Scientist: The target is the LPS export ABC transporter periplasmic protein LptC, from Myxococcota: MGLGFELSEAFSGSYYLLDEPLRDHAIRLSLHVSVDGLRRFVIERKAQAEGLVFVEGIAERDPAGVRVNGTVTMKLFDEKRIPYDLSFEGDDGRAWRLRGQRDFFMHDAVDSLTILPASLYDDRGVESGRAILRFDPKTELAATVRSFRPRLKAFRLSGA

The starting nanobody, numbered sequentially along its chain, is: QVQLVESGGGLVQPGRSLRLSCAASGYSIRFFVSAWYRQAPGKQRELVASINFEGIIAYADSVKGRFTISRDNGKNTVYLQMNSLKPEDTAVYYCNVNTGRYWGQGTQVTVSS

A model of the two together, with the target as the first chain:
């Protein structure tokens, strides 16, 4: 039986394609982040992430977003950063990755707490675009803090 | 509510300089492309300069070397420094943020002897 935690995060922002860097496209991301065991998490720092992503022109078949999943690595105290590594399917059926990290620089605390710079990679691993997403500290931080919950994962005794 | 407020326009002699400012409120410009467009009477609005969130810049050929776009994320403001002004730079200059989404009301620049 493992003690864990879960929380929700929401980001919005823009991205550009590397071949059209002066044209904005919308991107939105909502994640449910969870860890099933604190002991493993303290060692590995990894949390599972799943949720919805909207990427204008790439994954926009559902206005609420398409499924996204991956990991969030919590290296806040030792490396002052939080890497995100996420995968989703584009509207044409191609696999995409969104990889970025939040960096916490003390001299720029407001931006470092709210900003997620990221890159979009196509199904061959080629960087195709760059994104910047914002977690609004007034509204989204309060909602994120209220979404934090301790979690127990029950072990199945048989048939699980 | 999003507002973009341009300032710094006016009447100047050829060869002089002006600095345009576009102060944004209700919307953070840090995350988006900021641009200056201009429109002379009887002509279509044309792109003058643009800058994306990582600082990649493009200029119209007619202004390269004379105009400089910049921004200050802390003041939520984008600028256009216009040097060596010519009569053909006469136009209403518009601030744009988020690739055509939000526009200012425009500021008149008139270059005349």
């Amino acid at each position: 039986m493992g003690l864990g935690f879960e929380l929700s995060e929401a980001f919005s922002g823009s991205y550009y394609l590397l071949d059209e860097p002066l044209r904005d496209h919308a991107i939105r991301l909502s994640l449910h982040v969870s860890v099933d065991g604190l002991r493993r998490f303290v060692i590995e720092r990894k949390a599972q992430a799943e949720g919805l992503v909207f990427v204008e022109g790439i994954a926009e078949r559902d206005p609420a977003g398409v499924r996204v999943n991956g990991t969030v690595t919590m290296k806040l105290f030792d490396e002052k950063r939080i890497p995100y590594d996420l995968s989703f399917e584009g509207d044409d059926g191609r696999a995409w990755r969104l990889r970025g990290q939040r960096d916490f620089f003390m001299h720029d605390a407001v931006d470092s707490l709210t900003i997620l710079p990221a890159s979009l990679y196509d199904d061959r691993g080629v960087e195709s675009g760059r994104a910047i997403l914002r977690f609004d500290p007034k509204t989204e931080l309060a909602a994120t803090v209220r979404s934090f919950r301790p979690r127990l994962k029950a072990f199945r005794l048989s048939g699980a | 509510q999003v507002q973009l407020v341009e300032s710094g326009g006016g009447l100047v002699q050829p060869g002089r300089s002006l600095r345009l400012s576009c102060a944004a409120s209700g919307y953070s410009i840090r995350f988006f492309v900021s641009a200056w467009y201009r429109q002379a009477p009887g002509k279509q609005r044309e792109l003058v300069a643009s800058i994306n969130f990582e600082g990649i810049i493009a200029y119209a050929d007619s202004v390269k070397g004379r105009f400089t776009i910049s921004r200050d994320n802390g003041k939520n403001t984008v600028y256009l420094q216009m040097n060596s002004l010519k009569p053909e730079d006469t136009a209403v200059y518009y601030c744009n943020v988020n690739t055509g989404r939000y526009w200012g009301q425009g500021t008149q620049v008139t270059v005349s002897s």

Colleague: All structures and binding effects here are predicted rather than measured, and may be mistaken.

Scientist: Ser50→Asp/Ile51→Tyr in the binder: good idea or bad idea?

Colleague: Bad idea; predicted binding drops sharply against the starting design, our reference. Both CDR2 residues originally just graze target Leu22, and the variant has no reliable pose. Such faint contacts don't explain the loss.

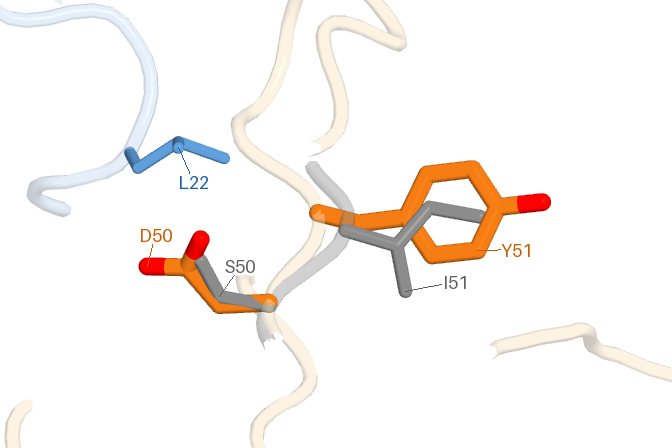
Ser50→Asp/Ile51→Tyr overlaid on the reference pose near target Leu22, with old side chains gray, new ones orange and target residues blue. Throughout, dashed lines are the polar contacts of just the one model drawn; the text follows the consensus of the predictions, so the two can differ.

Scientist: Would Phe32→Tyr/Thr99→Tyr hurt binding?

Colleague: Yes, it's predicted to hurt badly. In the reference, CDR1's Phe32 rests against target Ser14 and Asp24, while CDR3's Thr99 touches target Arg23 and hydrogen-bonds to Asp24. The variant cannot be placed confidently. Tyrosine may be too bulky at 99, though neither replacement is isolated.

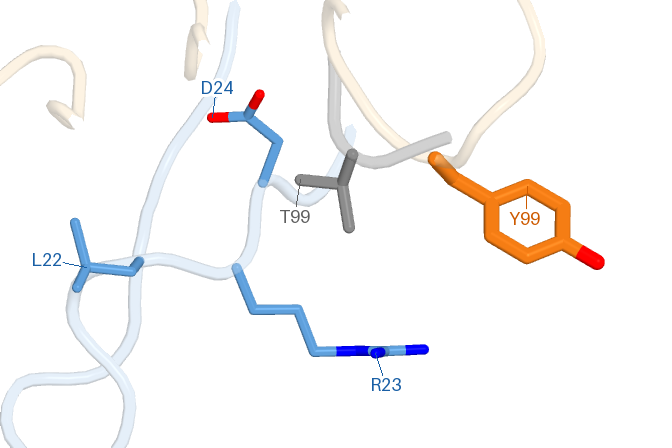
Thr99→Tyr overlaid on the reference pose, beside target Arg23 and Asp24.

Scientist: Does Ser28→Thr/Ala58→Pro favour or disfavour binding?

Colleague: It strongly disfavours predicted binding, and the pose changes. CDR1's position 28 loses its faint touch on target Arg134, and CDR2's position 58 brushes target Glu127 instead of Leu22. Proline restricts the backbone and might distort this stretch.

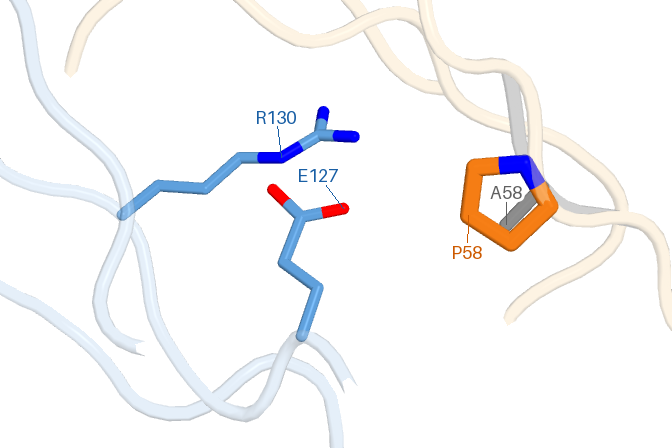
Ala58→Pro near target Glu127 and Arg130, with the old binder laid onto the new pose.

Scientist: What does Asn52→Leu/Phe53→Ile do to binding strength?

Colleague: Predicted strength falls steeply, leaving no dependable pose. In CDR2, Asn52 lies against target Tyr16 and Leu22 and hydrogen-bonds to the Pro21 backbone, while Phe53 covers target Tyr16, Ala131 and Ile132. Leucine's side chain cannot make that bond and isoleucine has no ring; either could matter.

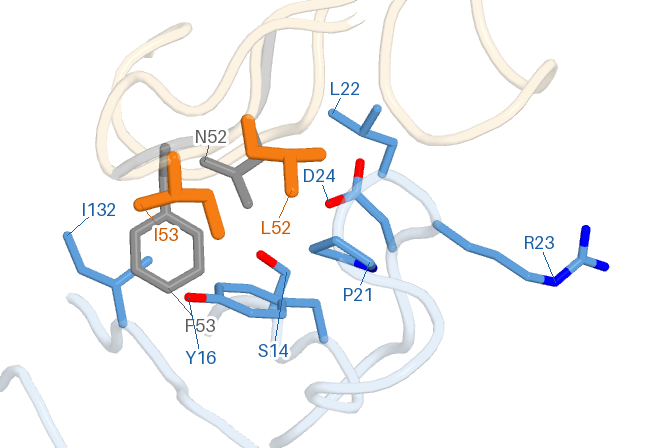
Asn52→Leu/Phe53→Ile overlaid on the reference pose, among target Tyr16, Pro21 and Ile132.

Scientist: True or false: Val33→Arg/Phe53→Met changes binding very little.

Colleague: False; modelled binding deteriorates greatly, and the pose becomes uncertain. CDR1's Val33 sits against target Leu22 and Asp24, its backbone bonding to Asp24. Arginine complements that acid's charge but may not fit, and flexible methionine may substitute poorly for the ring at 53.

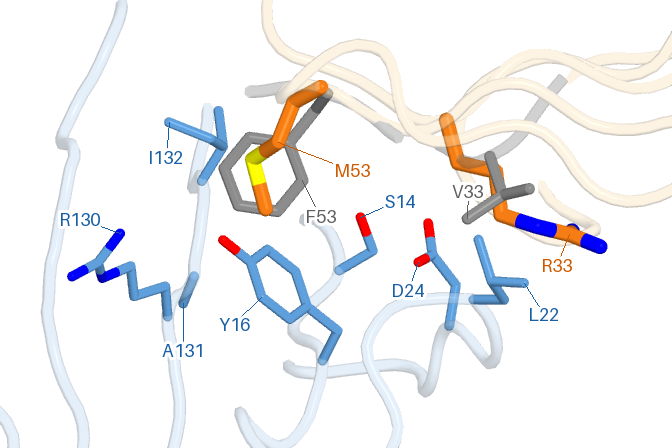
Val33→Arg/Phe53→Met with target Tyr16, Leu22, Asp24 and Ile132.

Scientist: Is Phe53→Trp/Asn98→Met a good idea?

Colleague: A bad one; expected affinity plunges, with no trustworthy pose. CDR3's Asn98 only skims target Asp24, so suspicion falls on the larger ring crowding target Tyr16 and Ile132, although methionine could also disturb its own loop.

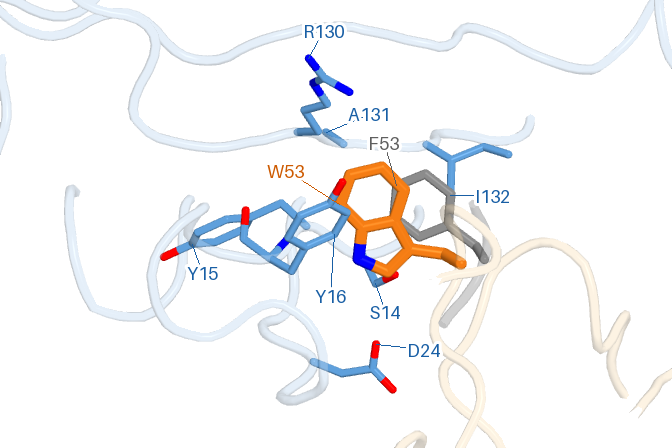
Phe53→Trp overlaid on the reference pose, by target Tyr16, Ala131 and Ile132.

Scientist: Would Ser28→Tyr/Phe31→Tyr hurt how the binder sticks?

Colleague: Yes, severely, by prediction. Binder Ser28 hardly reaches target Arg134, but CDR1's Phe31 nestles against target Ile115, Ile132 and Arg134, with a backbone hydrogen bond to Ser14. The variant's placement is unclear. A hydroxyl may be unwelcome beside those isoleucines, or the ring at 28 may clash.

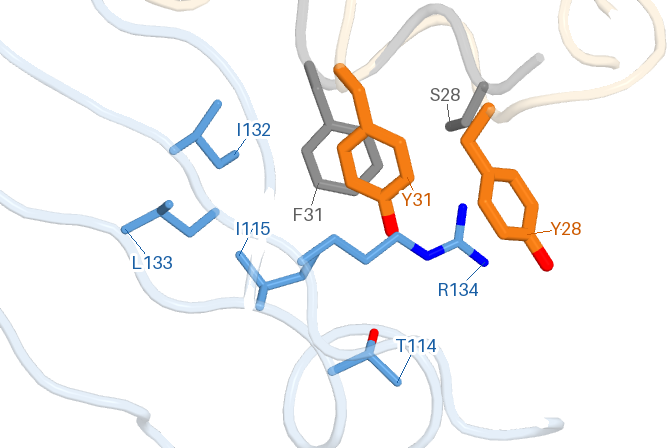
Ser28→Tyr/Phe31→Tyr overlaid on the reference pose, near target Ile115, Ile132 and Arg134.

Scientist: Comment on whether Glu54→Asp/Thr99→Ser favours binding.

Colleague: It favours predicted binding and becomes the reference. CDR2's shorter Asp54 still touches and hydrogen-bonds to target Tyr16, but loses the salt bridge to Arg130. Ser99 gives up contact with target Arg23 while keeping both bonds to Asp24, and binder Phe53 gains target Tyr15. Smaller side chains may let the loops settle better, though the credit can't be divided.

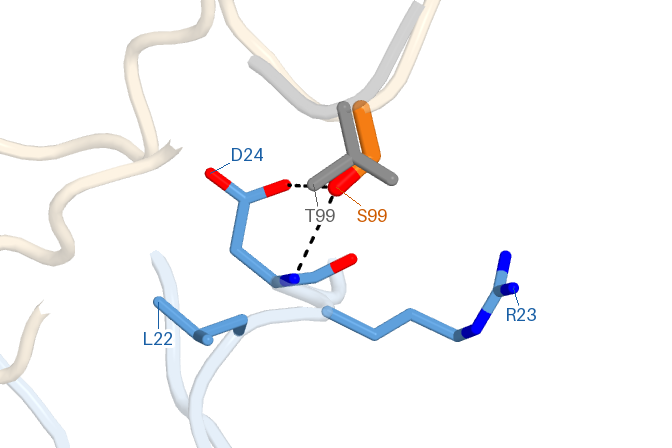
Thr99→Ser beside target Leu22, Arg23 and Asp24.

Scientist: Identify the impact of Phe32→Asn/Asn52→Tyr.

Colleague: Computed binding strength decreases greatly, and no convincing pose emerges. Position 32 loses the ring that meets target Ser14 and Asp24. At 52, tyrosine probably cannot reproduce asparagine's bond to the target's Pro21 backbone.

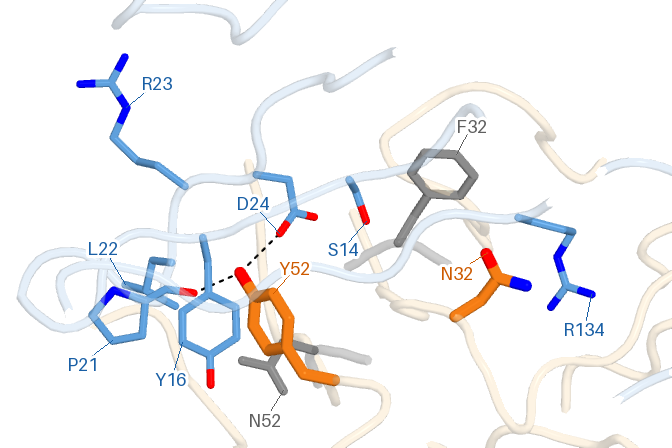
Phe32→Asn/Asn52→Tyr with target Ser14, Tyr16, Pro21 and Asp24.

Scientist: True or false: Phe32→Tyr/Val33→Thr makes little difference.

Colleague: False; predicted binding improves, and both replacements join the reference. Thr33 keeps its backbone bond to target Asp24 and trades valine's packing against Leu22 and Asp24 for a side-chain hydrogen bond to that acid. Tyr32 retains only target Ser14, while binder Phe31 gains target Leu133. A hydroxyl on a valine-sized residue plausibly suits Asp24. Since Tyr32 is accepted here, Tyr99 looks the likelier culprit in their earlier pairing.

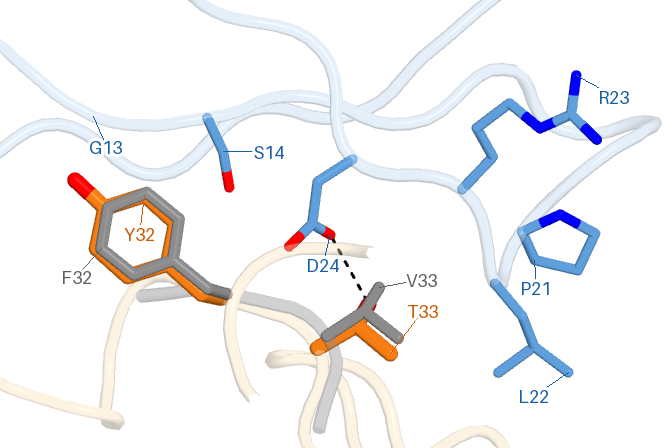
Phe32→Tyr/Val33→Thr with target Ser14, Leu22 and Asp24.

Scientist: Phe31→Leu/Ile57→Thr: good or bad for binding?

Colleague: Bad; predicted affinity drops a long way, and the pose is unresolved. CDR2's Ile57 has no lasting target contact, whereas Phe31 spans target Ile115, Ile132, Leu133 and Arg134. Leucine is hydrophobic too, but may fill that patch poorly.

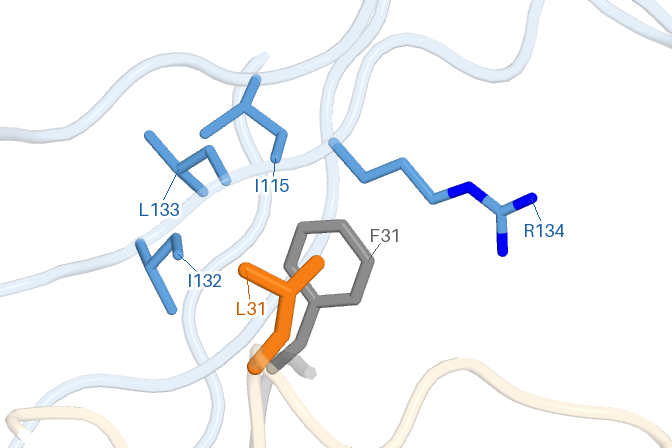
Phe31→Leu overlaid on the reference pose, against target Ile115, Ile132, Leu133 and Arg134.

Scientist: Would Phe31→Leu/Arg101→Lys hurt?

Colleague: Yes, it's expected to hurt greatly, again without a reliable pose. CDR3's Arg101 makes no consistent target contact, and lysine preserves its charge. Two losses sharing Leu31 point towards the missing phenyl ring.

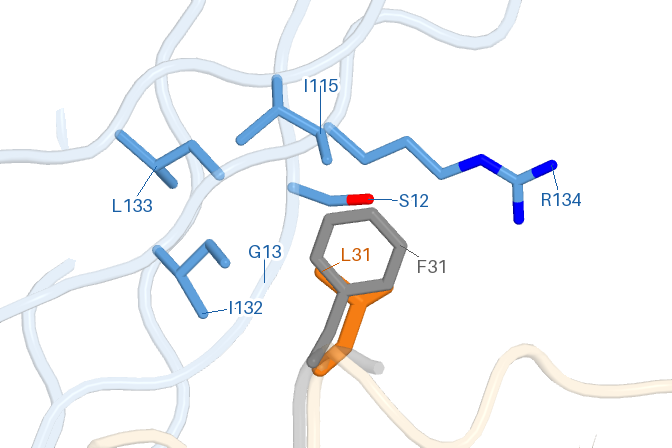
Phe31→Leu overlaid on the reference pose, near target Gly13, Ile115 and Ile132.

Scientist: Does Ser28→Thr/Ile57→Thr favour or disfavour binding?

Colleague: Neither, in the prediction, so the reference stays. Thr28 hydrogen-bonds to target Arg134 and Thr57 grazes target Leu22, but binder Arg30 loses its salt bridge to target Asp111, perhaps cancelling the gain. Tolerance of both threonines further implicates their earlier partners, Pro58 and Leu31.

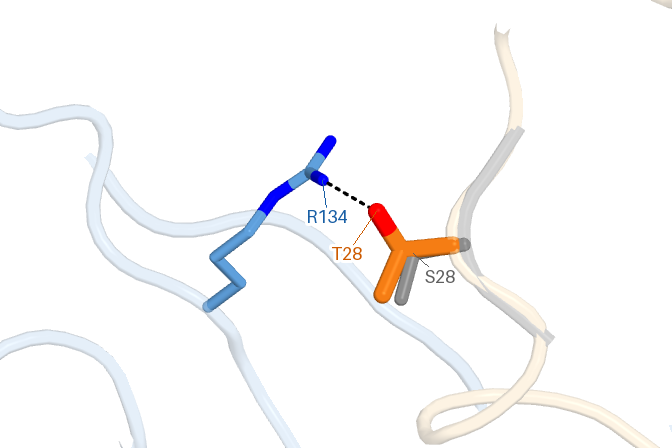
Ser28→Thr beside target Arg134.

Scientist: How does Ser50→Tyr/Ser99→Lys affect binding strength?

Colleague: Modelled strength decreases sharply. Tyr50 leans on target Leu22, and Lys99 lies against target Asp24 and forms a salt bridge with target Glu56. However, serine's bond to the Asp24 backbone disappears, and binder Asn52 loses target Tyr16. The new contacts apparently don't repay those losses.

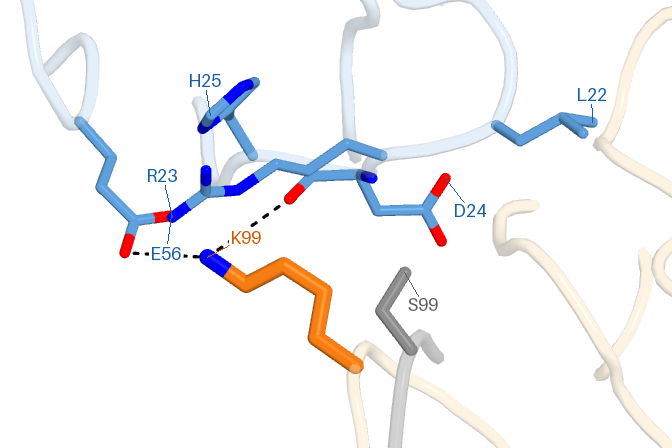
Ser99→Lys with target Asp24 and Glu56.

Scientist: True or false: Phe53→Ile/Ala58→Trp leaves binding much the same.

Colleague: False; predicted binding is far weaker. Ile53 still meets target Tyr16, Ala131 and Ile132, and Trp58 presses on target Leu22, which alanine only brushes. These contacts don't account for the drop.

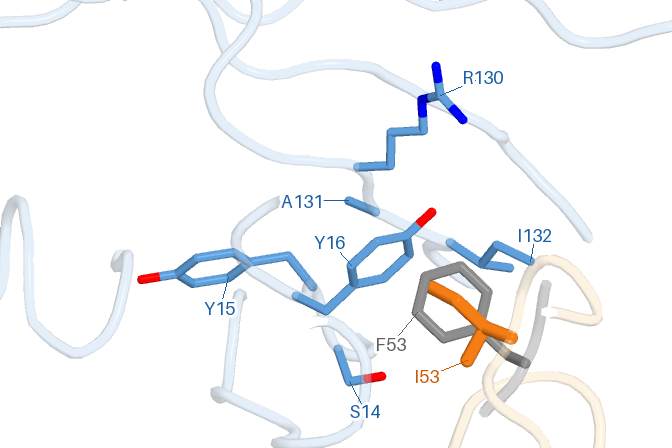
Phe53→Ile against target Tyr16, Ala131 and Ile132.

Scientist: Thr33→Val/Ser99→Asp: good idea or bad?

Colleague: Bad; computed binding falls heavily, with no credible pose. Valine removes a hydroxyl that bonds to target Asp24. Aspartate replaces the serine bonded to that residue's backbone, probably setting two negative charges together.

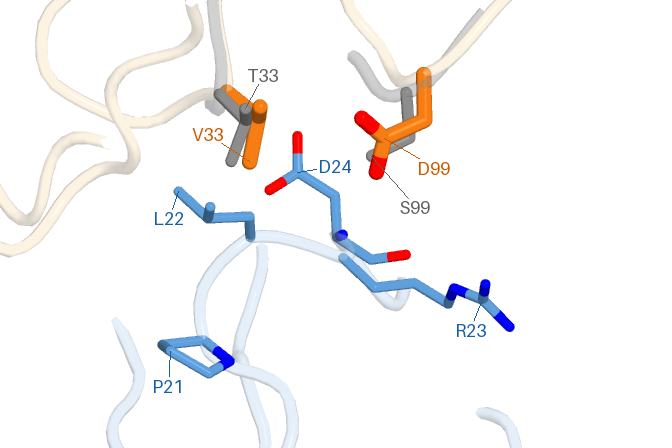
Thr33→Val/Ser99→Asp overlaid on the reference pose, around target Leu22 and Asp24.

Scientist: Would Thr33→Val/Ala58→Tyr hurt binding?

Colleague: Yes, the predicted loss is large, and the pose shifts. Val33 swaps the side-chain bond to target Asp24 for packing against it and Leu22, which Tyr58 also contacts. Binder Ser99 gains a bond to Asp24, but binder Arg30 and Phe31 lose target Ile115 and Leu133, respectively. Valine is workable in the starting design, so bulk at 58 may be displacing the binder.

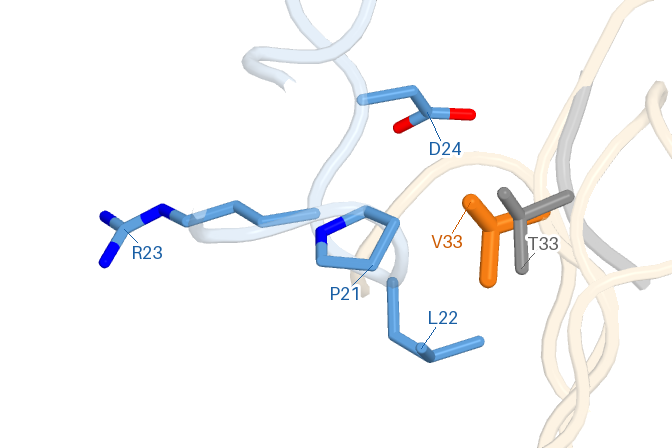
Thr33→Val beside target Leu22 and Asp24.

Scientist: Which design is best overall?

Colleague: The one carrying Phe32→Tyr/Val33→Thr/Glu54→Asp/Thr99→Ser, which has a confidently modelled interface and better predicted binding than the start: QVQLVESGGGLVQPGRSLRLSCAASGYSIRFYTSAWYRQAPGKQRELVASINFDGIIAYADSVKGRFTISRDNGKNTVYLQMNSLKPEDTAVYYCNVNSGRYWGQGTQVTVSS

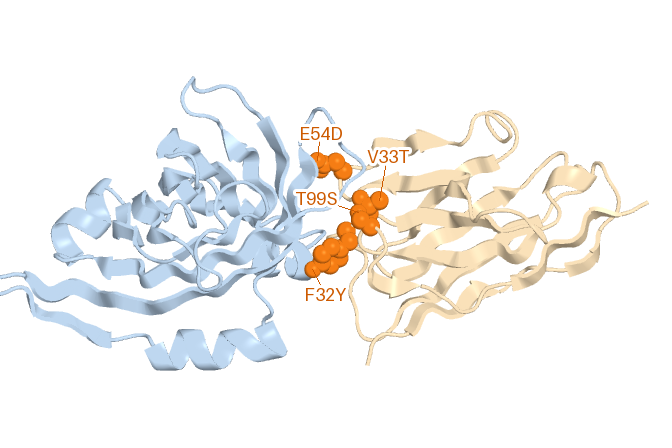
The final complex, with the target pale blue, the binder pale orange and replaced side chains as orange spheres.

Scientist: What does this target want from a binder?

Colleague: The predictions favour phenylalanine at binder positions 31 and 53, the first against target Ile115, Ile132, Leu133 and Arg134, the second against target Tyr16, Ala131 and Ile132. They favour small hydroxyl residues at 33 and 99 for hydrogen bonds to target Asp24, and an aromatic ring at 32 beside target Ser14. Binder Asn52, Asp54 and Ile56 surround target Tyr16, combining short polar groups with hydrophobic packing, while binder Arg30 pairs with target Asp111.

They argue against swapping either phenylalanine, even for something similar, or replacing Asn52. They also disfavour bulk or charge at 33, 50 and 99, and proline or large rings at 58. Every variant pairs two replacements, so these preferences are inferences, but a close fit seems to count for more than extra bulk or another salt bridge.